Tuning a minibinder against an FCP1 homology domain

The starting design is an 83-residue helical minibinder that lays a long loop across its target, an FCP1 homology domain-containing protein from Bacteroidales. Every structure here, and the effect of every mutation, is computed rather than measured.

Target sequence: MSITNAFRNAFERKMEKNWDKIYVLVDIHDTILKACYEHVESYDYFPMAKEALQELSARQDICLILWSSCYPEKLDSYLGKFEHDGIHFDYVNRNPEVVNTSLACFDDKLYFNVGIDDKFGFDADTDWYEVAEVLNQQ

Starting binder: GPFVASEEQLKIIEEAFKNPEKMLFLIRKMDDAVGLPGAFGPGNMSDEEQIKDFKENILKQLDNEEFIDALMKYAEEYDRLNQ

A model of the two together, with the target as the first chain:
């Protein structure tokens, strides 16, 4: 499924349910930032990643969630750099805005509407351009 | 004792698993009942992926009486509408 279609599907479902935002999950490594070199943290963004994330951060109808298995110290370093670059995540590894219901439990799988992650087929070298484009159309 | 889906209910579930159109109907009905946009999968999922994920969800919720009762109600509704 293309990232363009994933966003279109999420916005359609948001409008159908008359909700005010969509929840977007984003991985760091091999998604936002290129591979880390040994002994050196990498802050090299993939093409258009910085710009697309700045736009995602600025939209009031998007809740941006960072998804990372990094240890806390390294995660704090990345968040500090992202904040310096004007990229603001609402939450890290959690979504406290959506609680369990009697019919749906999010304890093991947090609630989100779009995943920006290679496990969903995201190609970080090319697909950030598609993210920027679909956001302009919504 | 604690609730667990009956053999009759398990049979209904097993038959539903073989019918993709019925599974998509059930996903939509359960999504409406939860009241969250895309409660049973992100926009990244195809119909086939959503059905697979929903089957796993059902199997994890066999001890949830409210969930199973709703699922049975909607399975019956599908059967009435598609007779």
């Amino acid at each position: 499924m293309s990232i363009t279609n994933a966003f279109r599907n999420a916005f359609e479902r948001k409008m159908e349910k008359n909700w005010d935002k969509i929840y977007v999950l984003v991985d760091i490594h091999d998604t936002i930032l290129k591979a880390c070199y040994e002994h050196v943290e990498s802050y090299d963004y993939f093409p258009m990643a910085k710009e697309a994330l700045q736009e995602l951060s600025a939209r009031q109808d998007i809740c941006l969630i960072l998804w990372s298995s990094c240890y806390p110290e390294k995660l704090d370093s990345y968040l500090g750099k992202f904040e310096h670059d004007g990229i603001h995540f609402d939450y890290v590894n959690r979504n406290p805005e959506v609680v369990n219901t009697s019919l749906a439990c999010f304890d093991d799988k947090l609630y989100f509407n779009v995943g920006i992650d290679d496990k969903f087929g995201f190609d970080a070298d090319t697909d950030w351009y598609e993210v920027a484009e679909v956001l302009n159309q919504q | 004792g604690p609730f667990v889906a009956s053999e009759e209910q398990l049979k209904i579930i097993e038959e539903a698993f073989k019918n993709p159109e019925k599974m998509l109907f059930l996903i939509r009905k359960m999504d409406d009942a939860v009241g969250l946009p895309g409660a049973f999968g992100p926009g990244n999922m195809s119909d086939e992926e959503q059905i697979k994920d929903f089957k796993e969800n059902i199997l994890k919720q066999l001890d949830n009486e409210e969930f199973i009762d709703a699922l049975m109600k909607y399975a019956e509704e599908y059967d009435r509408l598609n007779q």

The loop runs between the binder's second and third helices. Its Leu36 rests against target Trp19, Val98, Phe106 and Tyr111, while Pro37, Gly41 and Gly43 hydrogen bond to the target through their backbones. The binder's helices gather around target Leu103 and form salt bridges with target Glu16, Lys17 and Lys109. Each variant mutates the best binder so far, called the baseline, and is compared with it.

Q: Do Arg28→Tyr, Met45→Phe, Ser46→Glu and Glu56→Asp improve predicted binding?

A: Yes, predicted binding goes up. Loop residues Met45 and Ser46 only graze target Met1, whereas Phe45 lies against target Phe120 and Glu46 makes fuller contact with Met1. Tyr28, in the second helix, gives up the salt bridge to target Glu16, and position 56, in the third, has no stable target contact either way. The aromatic pairing is a plausible source of the gain, though it is not tested alone. All four mutations enter the baseline.

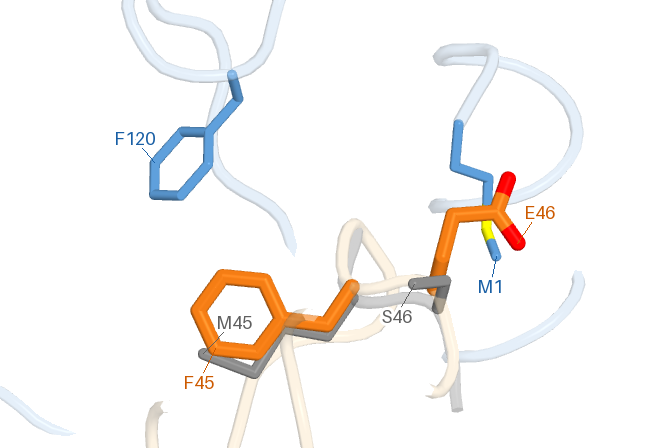
Met45→Phe and Ser46→Glu beside target Met1 and Phe120, with old side chains gray, new ones orange and target residues blue. Dashes in these pictures mark polar contacts in a single prediction; the text follows the consensus of the predictions, so the two can differ.

Q: True or false: Asp32→Trp, Gly43→Trp, Gln61→Tyr and Phe67→Leu cost the binder some predicted binding.

A: True, a great deal, and the variant cannot be placed reliably on the target. In the baseline, Gly43 hydrogen bonds to target Asn9 and Asn113, a close approach that probably leaves little room for tryptophan. The other mutations alter helix residues: Gln61 and Phe67 both meet target Leu103, and Asp32 brushes target Lys17. The baseline stays.

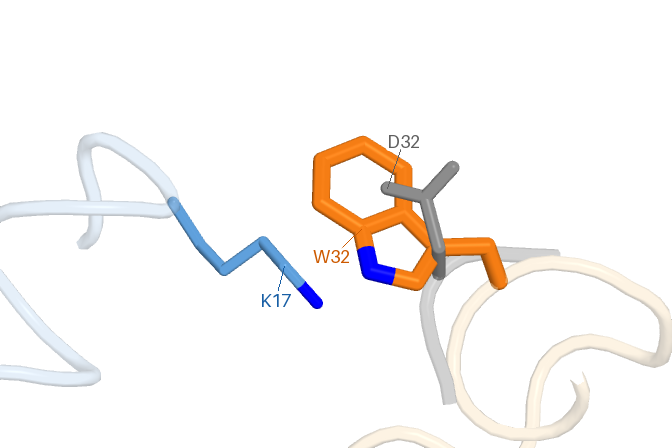
Asp32→Trp near target Lys17, with the variant overlaid on the baseline pose.

Q: Could you check whether Leu36→Pro, Gly41→Glu, Pro42→Tyr and Gln61→Asn give the target a stronger partner than the baseline?

A: They give a far weaker predicted partner, with no dependable pose. Proline at 36 lacks leucine's reach into the hydrophobic patch and restricts a backbone that bonds to target Lys17 in the baseline. Replacing Gly41 and Pro42 may reshape the stretch that meets target Arg13, Phe112 and Asn113, and the shorter Asn61 may miss the backbone of target Leu103.

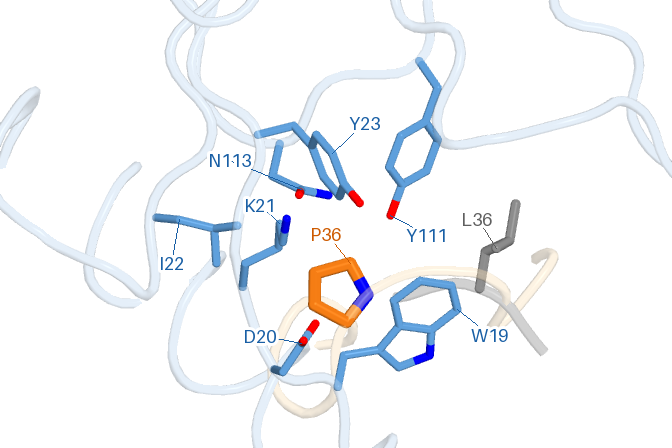
Leu36→Pro overlaid on the baseline pose, near target Trp19, Tyr111 and Asn113.

Q: Do Leu36→Arg, Pro42→Glu, Gly43→Tyr and Glu66→Phe help or hurt?

A: They hurt predicted binding badly and leave the binder's placement uncertain. Leu36 and Pro42 both lie against aromatic target residues, where burying a charge is likely costly. Tyrosine adds bulk at the close-fitting Gly43, and in the fourth helix, phenylalanine cannot reproduce Glu66's hydrogen bond to target Ser102.

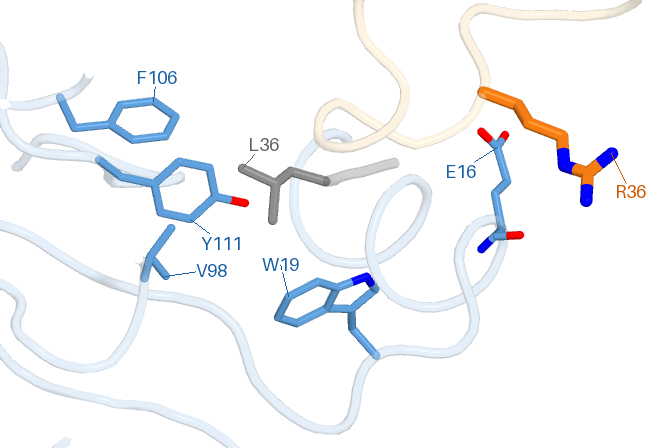
Leu36→Arg overlaid on the baseline pose, among target Glu16, Trp19, Val98, Phe106 and Tyr111.

Q: Do Asn44→Asp and Glu66→Gln make the design bind better?

A: No, it is predicted to bind far worse, and in a different pose. In the loop, Asn44 nestles against target Ala6, Gly115 and Phe120 and hydrogen bonds to the Gly115 backbone. Asp44 holds no lasting contact, perhaps because it is charged and lacks the amide's hydrogen bond donor. Binder position 66 also leaves target Ser102 and Leu103 for the backbone of target Pro96, so either mutation could be responsible.

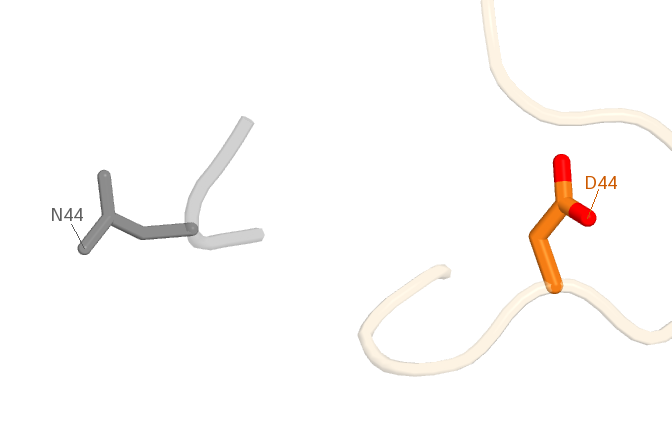
Asn44→Asp with the old binder overlaid on the new pose and no target residue close enough to draw.

Q: True or false: Leu36→Trp and Gly43→Ser weaken the modelled binding.

A: True, by a wide margin. Trp36 still meets target Val98 and Tyr111 but loses Trp19, Phe106 and the backbone bond to Lys17. Ser43 keeps the bond to target Asn113 and drops the one to Asn9. Binder Ala39 gains contact with target Phe106, but binder Asp31, Gly35 and Gly41 lose their links to target Lys17, Trp19 and Arg13, respectively. The extra bulk seems to unseat the loop.

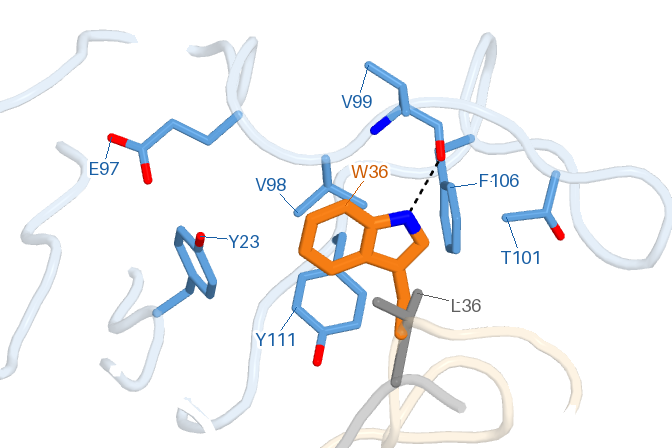
Leu36→Trp among target residues including Val98, Phe106 and Tyr111.

Q: Would Leu36→Phe and Glu66→Asp give the target a stronger partner?

A: No, a much weaker one is predicted, with no trustworthy pose. Both mutations preserve chemical character while changing shape. A flat ring may not fit where the branched Leu36 does, and aspartate may be too short to reach target Ser102.

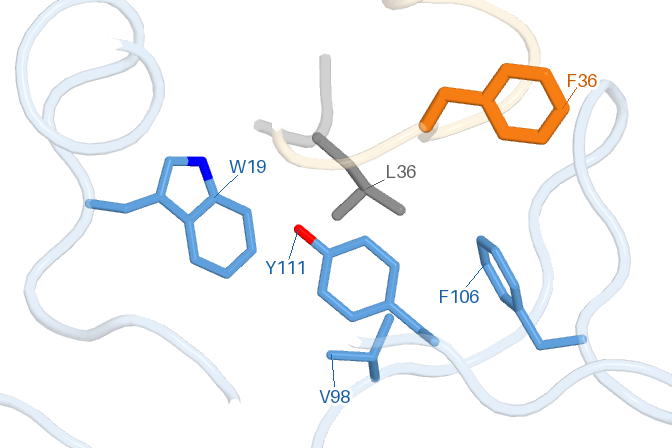
Leu36→Phe overlaid on the baseline pose, beside target Trp19, Val98, Phe106 and Tyr111.

Q: Is the combination of Pro42→Glu, Asn44→Gln, Glu46→Arg and Glu66→Gln a help or a hindrance?

A: A large hindrance to predicted binding, and no clear pose emerges. Pro42's rigid ring normally lies against target Phe112 and Asn113, and a flexible, charged residue is probably a poor substitute. Lengthening Asn44 could misalign its bond to target Gly115. The residues facing target Met1 and Ser102 change too, so the cause cannot be narrowed down.

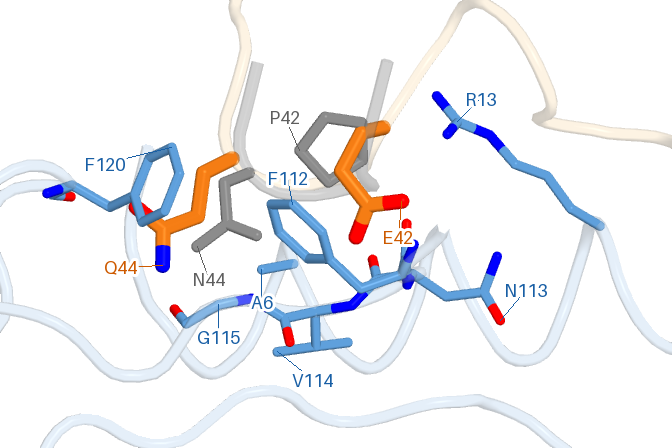
Asn44→Gln and Pro42→Glu overlaid on the baseline pose, near target Ala6, Phe112, Asn113, Gly115 and Phe120.

Q: Does binding improve with Leu36→Pro, Pro37→Gln, Gly41→Phe and Pro42→Tyr?

A: No, predicted binding falls steeply and the pose is unresolved. Baseline Pro37 sits against target Arg13, Lys17 and Trp19 while its backbone bonds to target Tyr111 and Asn113. Removing two prolines and a glycine, and putting a new proline in place of Leu36, probably changes the loop shape that aligns these contacts.

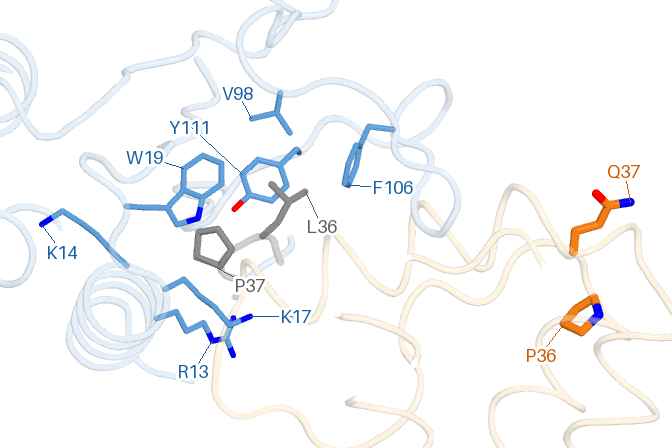
Pro37→Gln and Leu36→Pro overlaid on the baseline pose, near target Arg13, Lys17, Trp19 and Tyr111.

Q: True or false: Ala33→Val and Phe40→Glu sacrifice some binding.

A: True, the predicted loss is large, with no reliable placement. Ala33 in the second helix and Phe40 in the loop only skim target Leu103, so their target contacts do not explain it. One possibility is that Phe40 supports the loop's own fold in a way glutamate cannot.

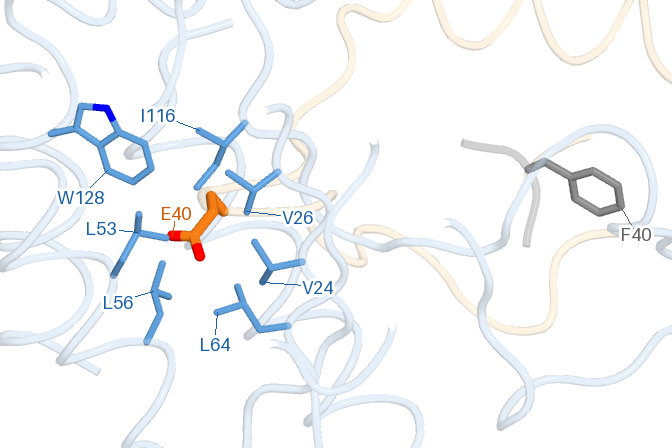
Phe40→Glu overlaid on the baseline pose, with target residues including Val24, Val26, Ile116 and Trp128.

Q: Does the target get a stronger partner from Met30→Ile and Leu36→Met?

A: No, a far weaker one in the prediction, and its pose is doubtful. Methionine is hydrophobic but more flexible than Leu36, and may fill the patch by target Trp19 less snugly. Met30 makes only slight contact with target Leu103, though a β-branched isoleucine could disturb the second helix.

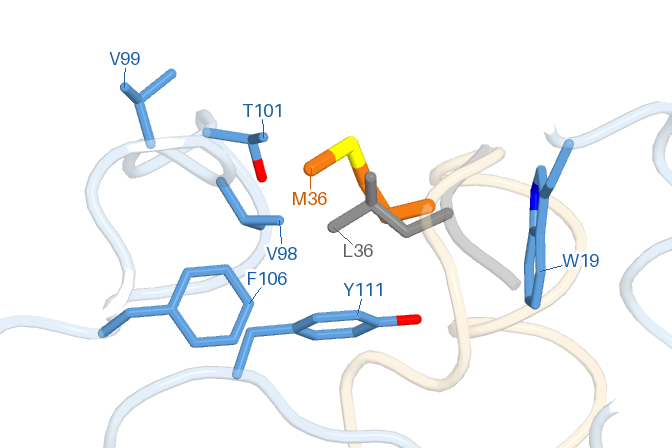
Leu36→Met among target residues including Trp19, Val98, Phe106 and Tyr111.

Q: Do Phe45→Tyr and Lys73→Glu help or hurt?

A: They help predicted binding. Tyr45 keeps the loop's ring contact with target Phe120 and adds a hydrogen bond to target Lys109, as suits an aromatic side chain with a polar tip. Position 73, in the fourth helix, has no persistent target contact before or after. The new bond is the likelier explanation, but the charge reversal may contribute. Both mutations join the baseline.

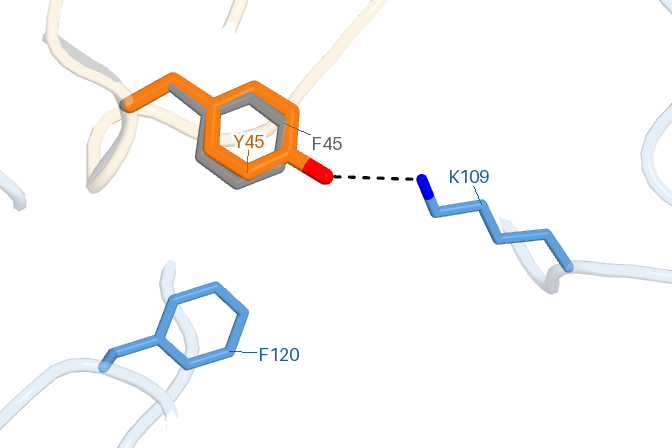
Phe45→Tyr beside target Lys109 and Phe120.

Q: Do Asp32→Asn, Pro37→Asp, Gly41→Leu and Asn44→Ala tighten binding?

A: No, computed binding is much worse, without a convincing pose. Asp32 hardly touches the target, so the loop mutations are the stronger suspects. They remove Pro37's ring from beside target Trp19, add bulk where Gly41 bonds to target Arg13, and delete the amide that reaches target Gly115.

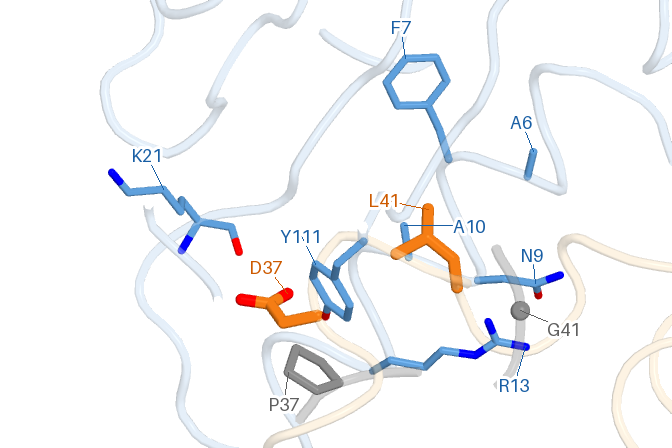
Pro37→Asp and Gly41→Leu overlaid on the baseline pose, near target Asn9, Ala10, Arg13 and Tyr111.

Q: True or false: Gly35→Glu, Pro37→Gln, Tyr45→Met and Glu46→Ser reduce predicted binding.

A: True, sharply. Gln37 retains target Arg13 and Tyr111 but loses Lys17, Trp19 and Asn113. Glu35 only brushes target Trp19, much as glycine does. Back at their starting identities, Met45 scarcely reaches target Phe120 and Ser46 lets go of target Met1. Binder Asp31 and Leu36 also lose their bonds to target Lys17, and binder Val34 leaves target Ala104, suggesting that the loosening spreads.

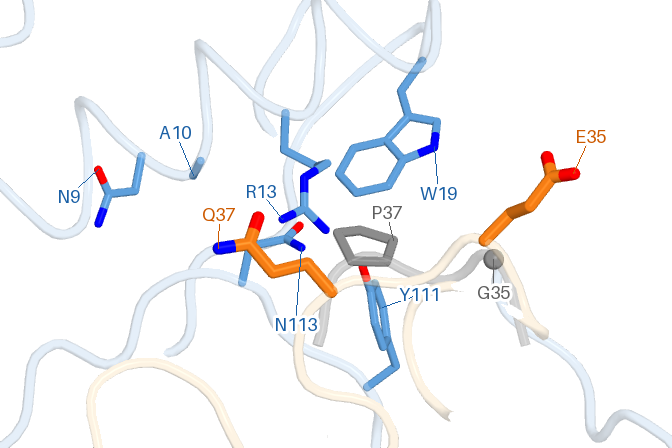
Pro37→Gln and Gly35→Glu near target Arg13, Trp19, Tyr111 and Asn113, with the old binder overlaid on the new pose.

Q: Could Leu36→His and Glu66→Asp make a stronger partner than the baseline?

A: No, the predicted partner is far weaker and cannot be positioned with confidence. Histidine brings a polar ring to leucine's hydrophobic site. Glu66→Asp also accompanies phenylalanine at 36 in an earlier variant, so a shortened reach toward target Ser102 could contribute to both results.

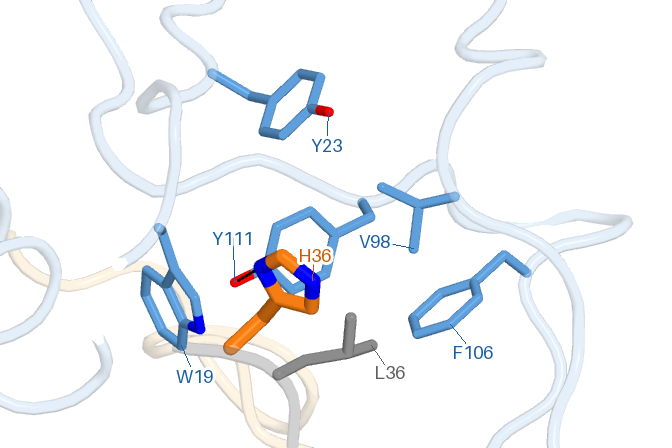
Leu36→His among target Trp19, Tyr23, Val98, Phe106 and Tyr111.

Q: Do Leu36→Arg, Ala39→Leu, Glu46→Gln and Glu66→Gln do good or harm?

A: They do great harm to predicted binding, and the pose is unclear. Arginine again puts a charge at the hydrophobic patch, and enlarging Ala39, which just reaches target Phe106 and Tyr111, may crowd the same spot. The glutamines remove charges beside target Met1 and Ser102, with effects that cannot be separated from the rest.

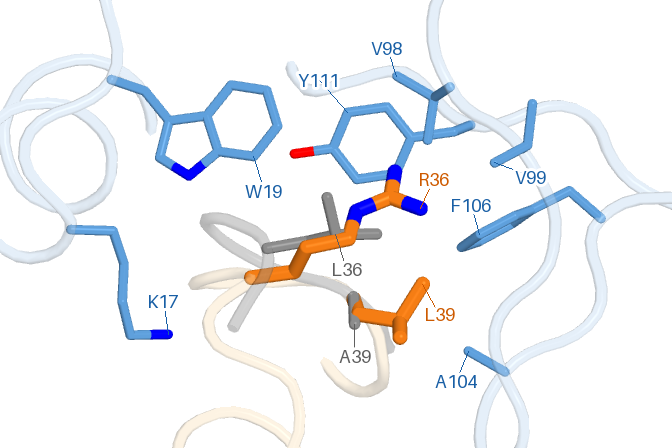
Leu36→Arg and Ala39→Leu overlaid on the baseline pose, near target Trp19, Val98, Phe106 and Tyr111.

The best design overall carries Arg28→Tyr, Met45→Tyr (by way of Phe), Ser46→Glu, Glu56→Asp and Lys73→Glu. It is predicted to bind far better than the starting design, with a confidently modelled interface.

Final binder: GPFVASEEQLKIIEEAFKNPEKMLFLIYKMDDAVGLPGAFGPGNYEDEEQIKDFKDNILKQLDNEEFIDALMEYAEEYDRLNQ

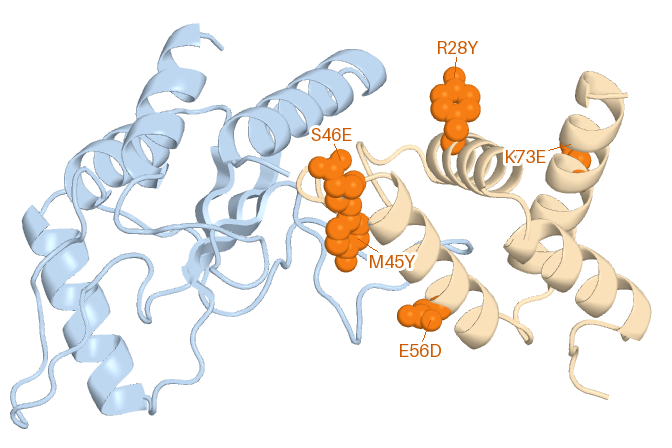
The final complex, with the target pale blue, the binder pale orange and side chains that differ from the start as orange spheres.

For this target, the predictions favor a precisely shaped binder loop. It has leucine at 36 for the patch of target Trp19, Val98, Phe106 and Tyr111, prolines at 37 and 42, glycines at 41 and 43 for close backbone hydrogen bonds, and asparagine at 44 for target Gly115. They also favor an aromatic residue at binder position 45, particularly a tyrosine that reaches both target Phe120 and Lys109, with binder Glu46 against target Met1.

Around that loop, the favored design pairs binder Asp31 and Asp53 with target Lys17 and Lys109. It surrounds target Leu103 with the hydrophobic binder residues Met30, Val34 and Phe67, while binder Gln61, Asn64 and Glu66 hydrogen bond to the target's Ser102–Leu103 stretch. The predictions argue against enlarging the loop's glycines, replacing its prolines, adding charge at 36, 40 or 44, or assuming that a conservative swap at 36 or 66 is harmless. Because every variant combines mutations, these preferences for single positions remain inferences.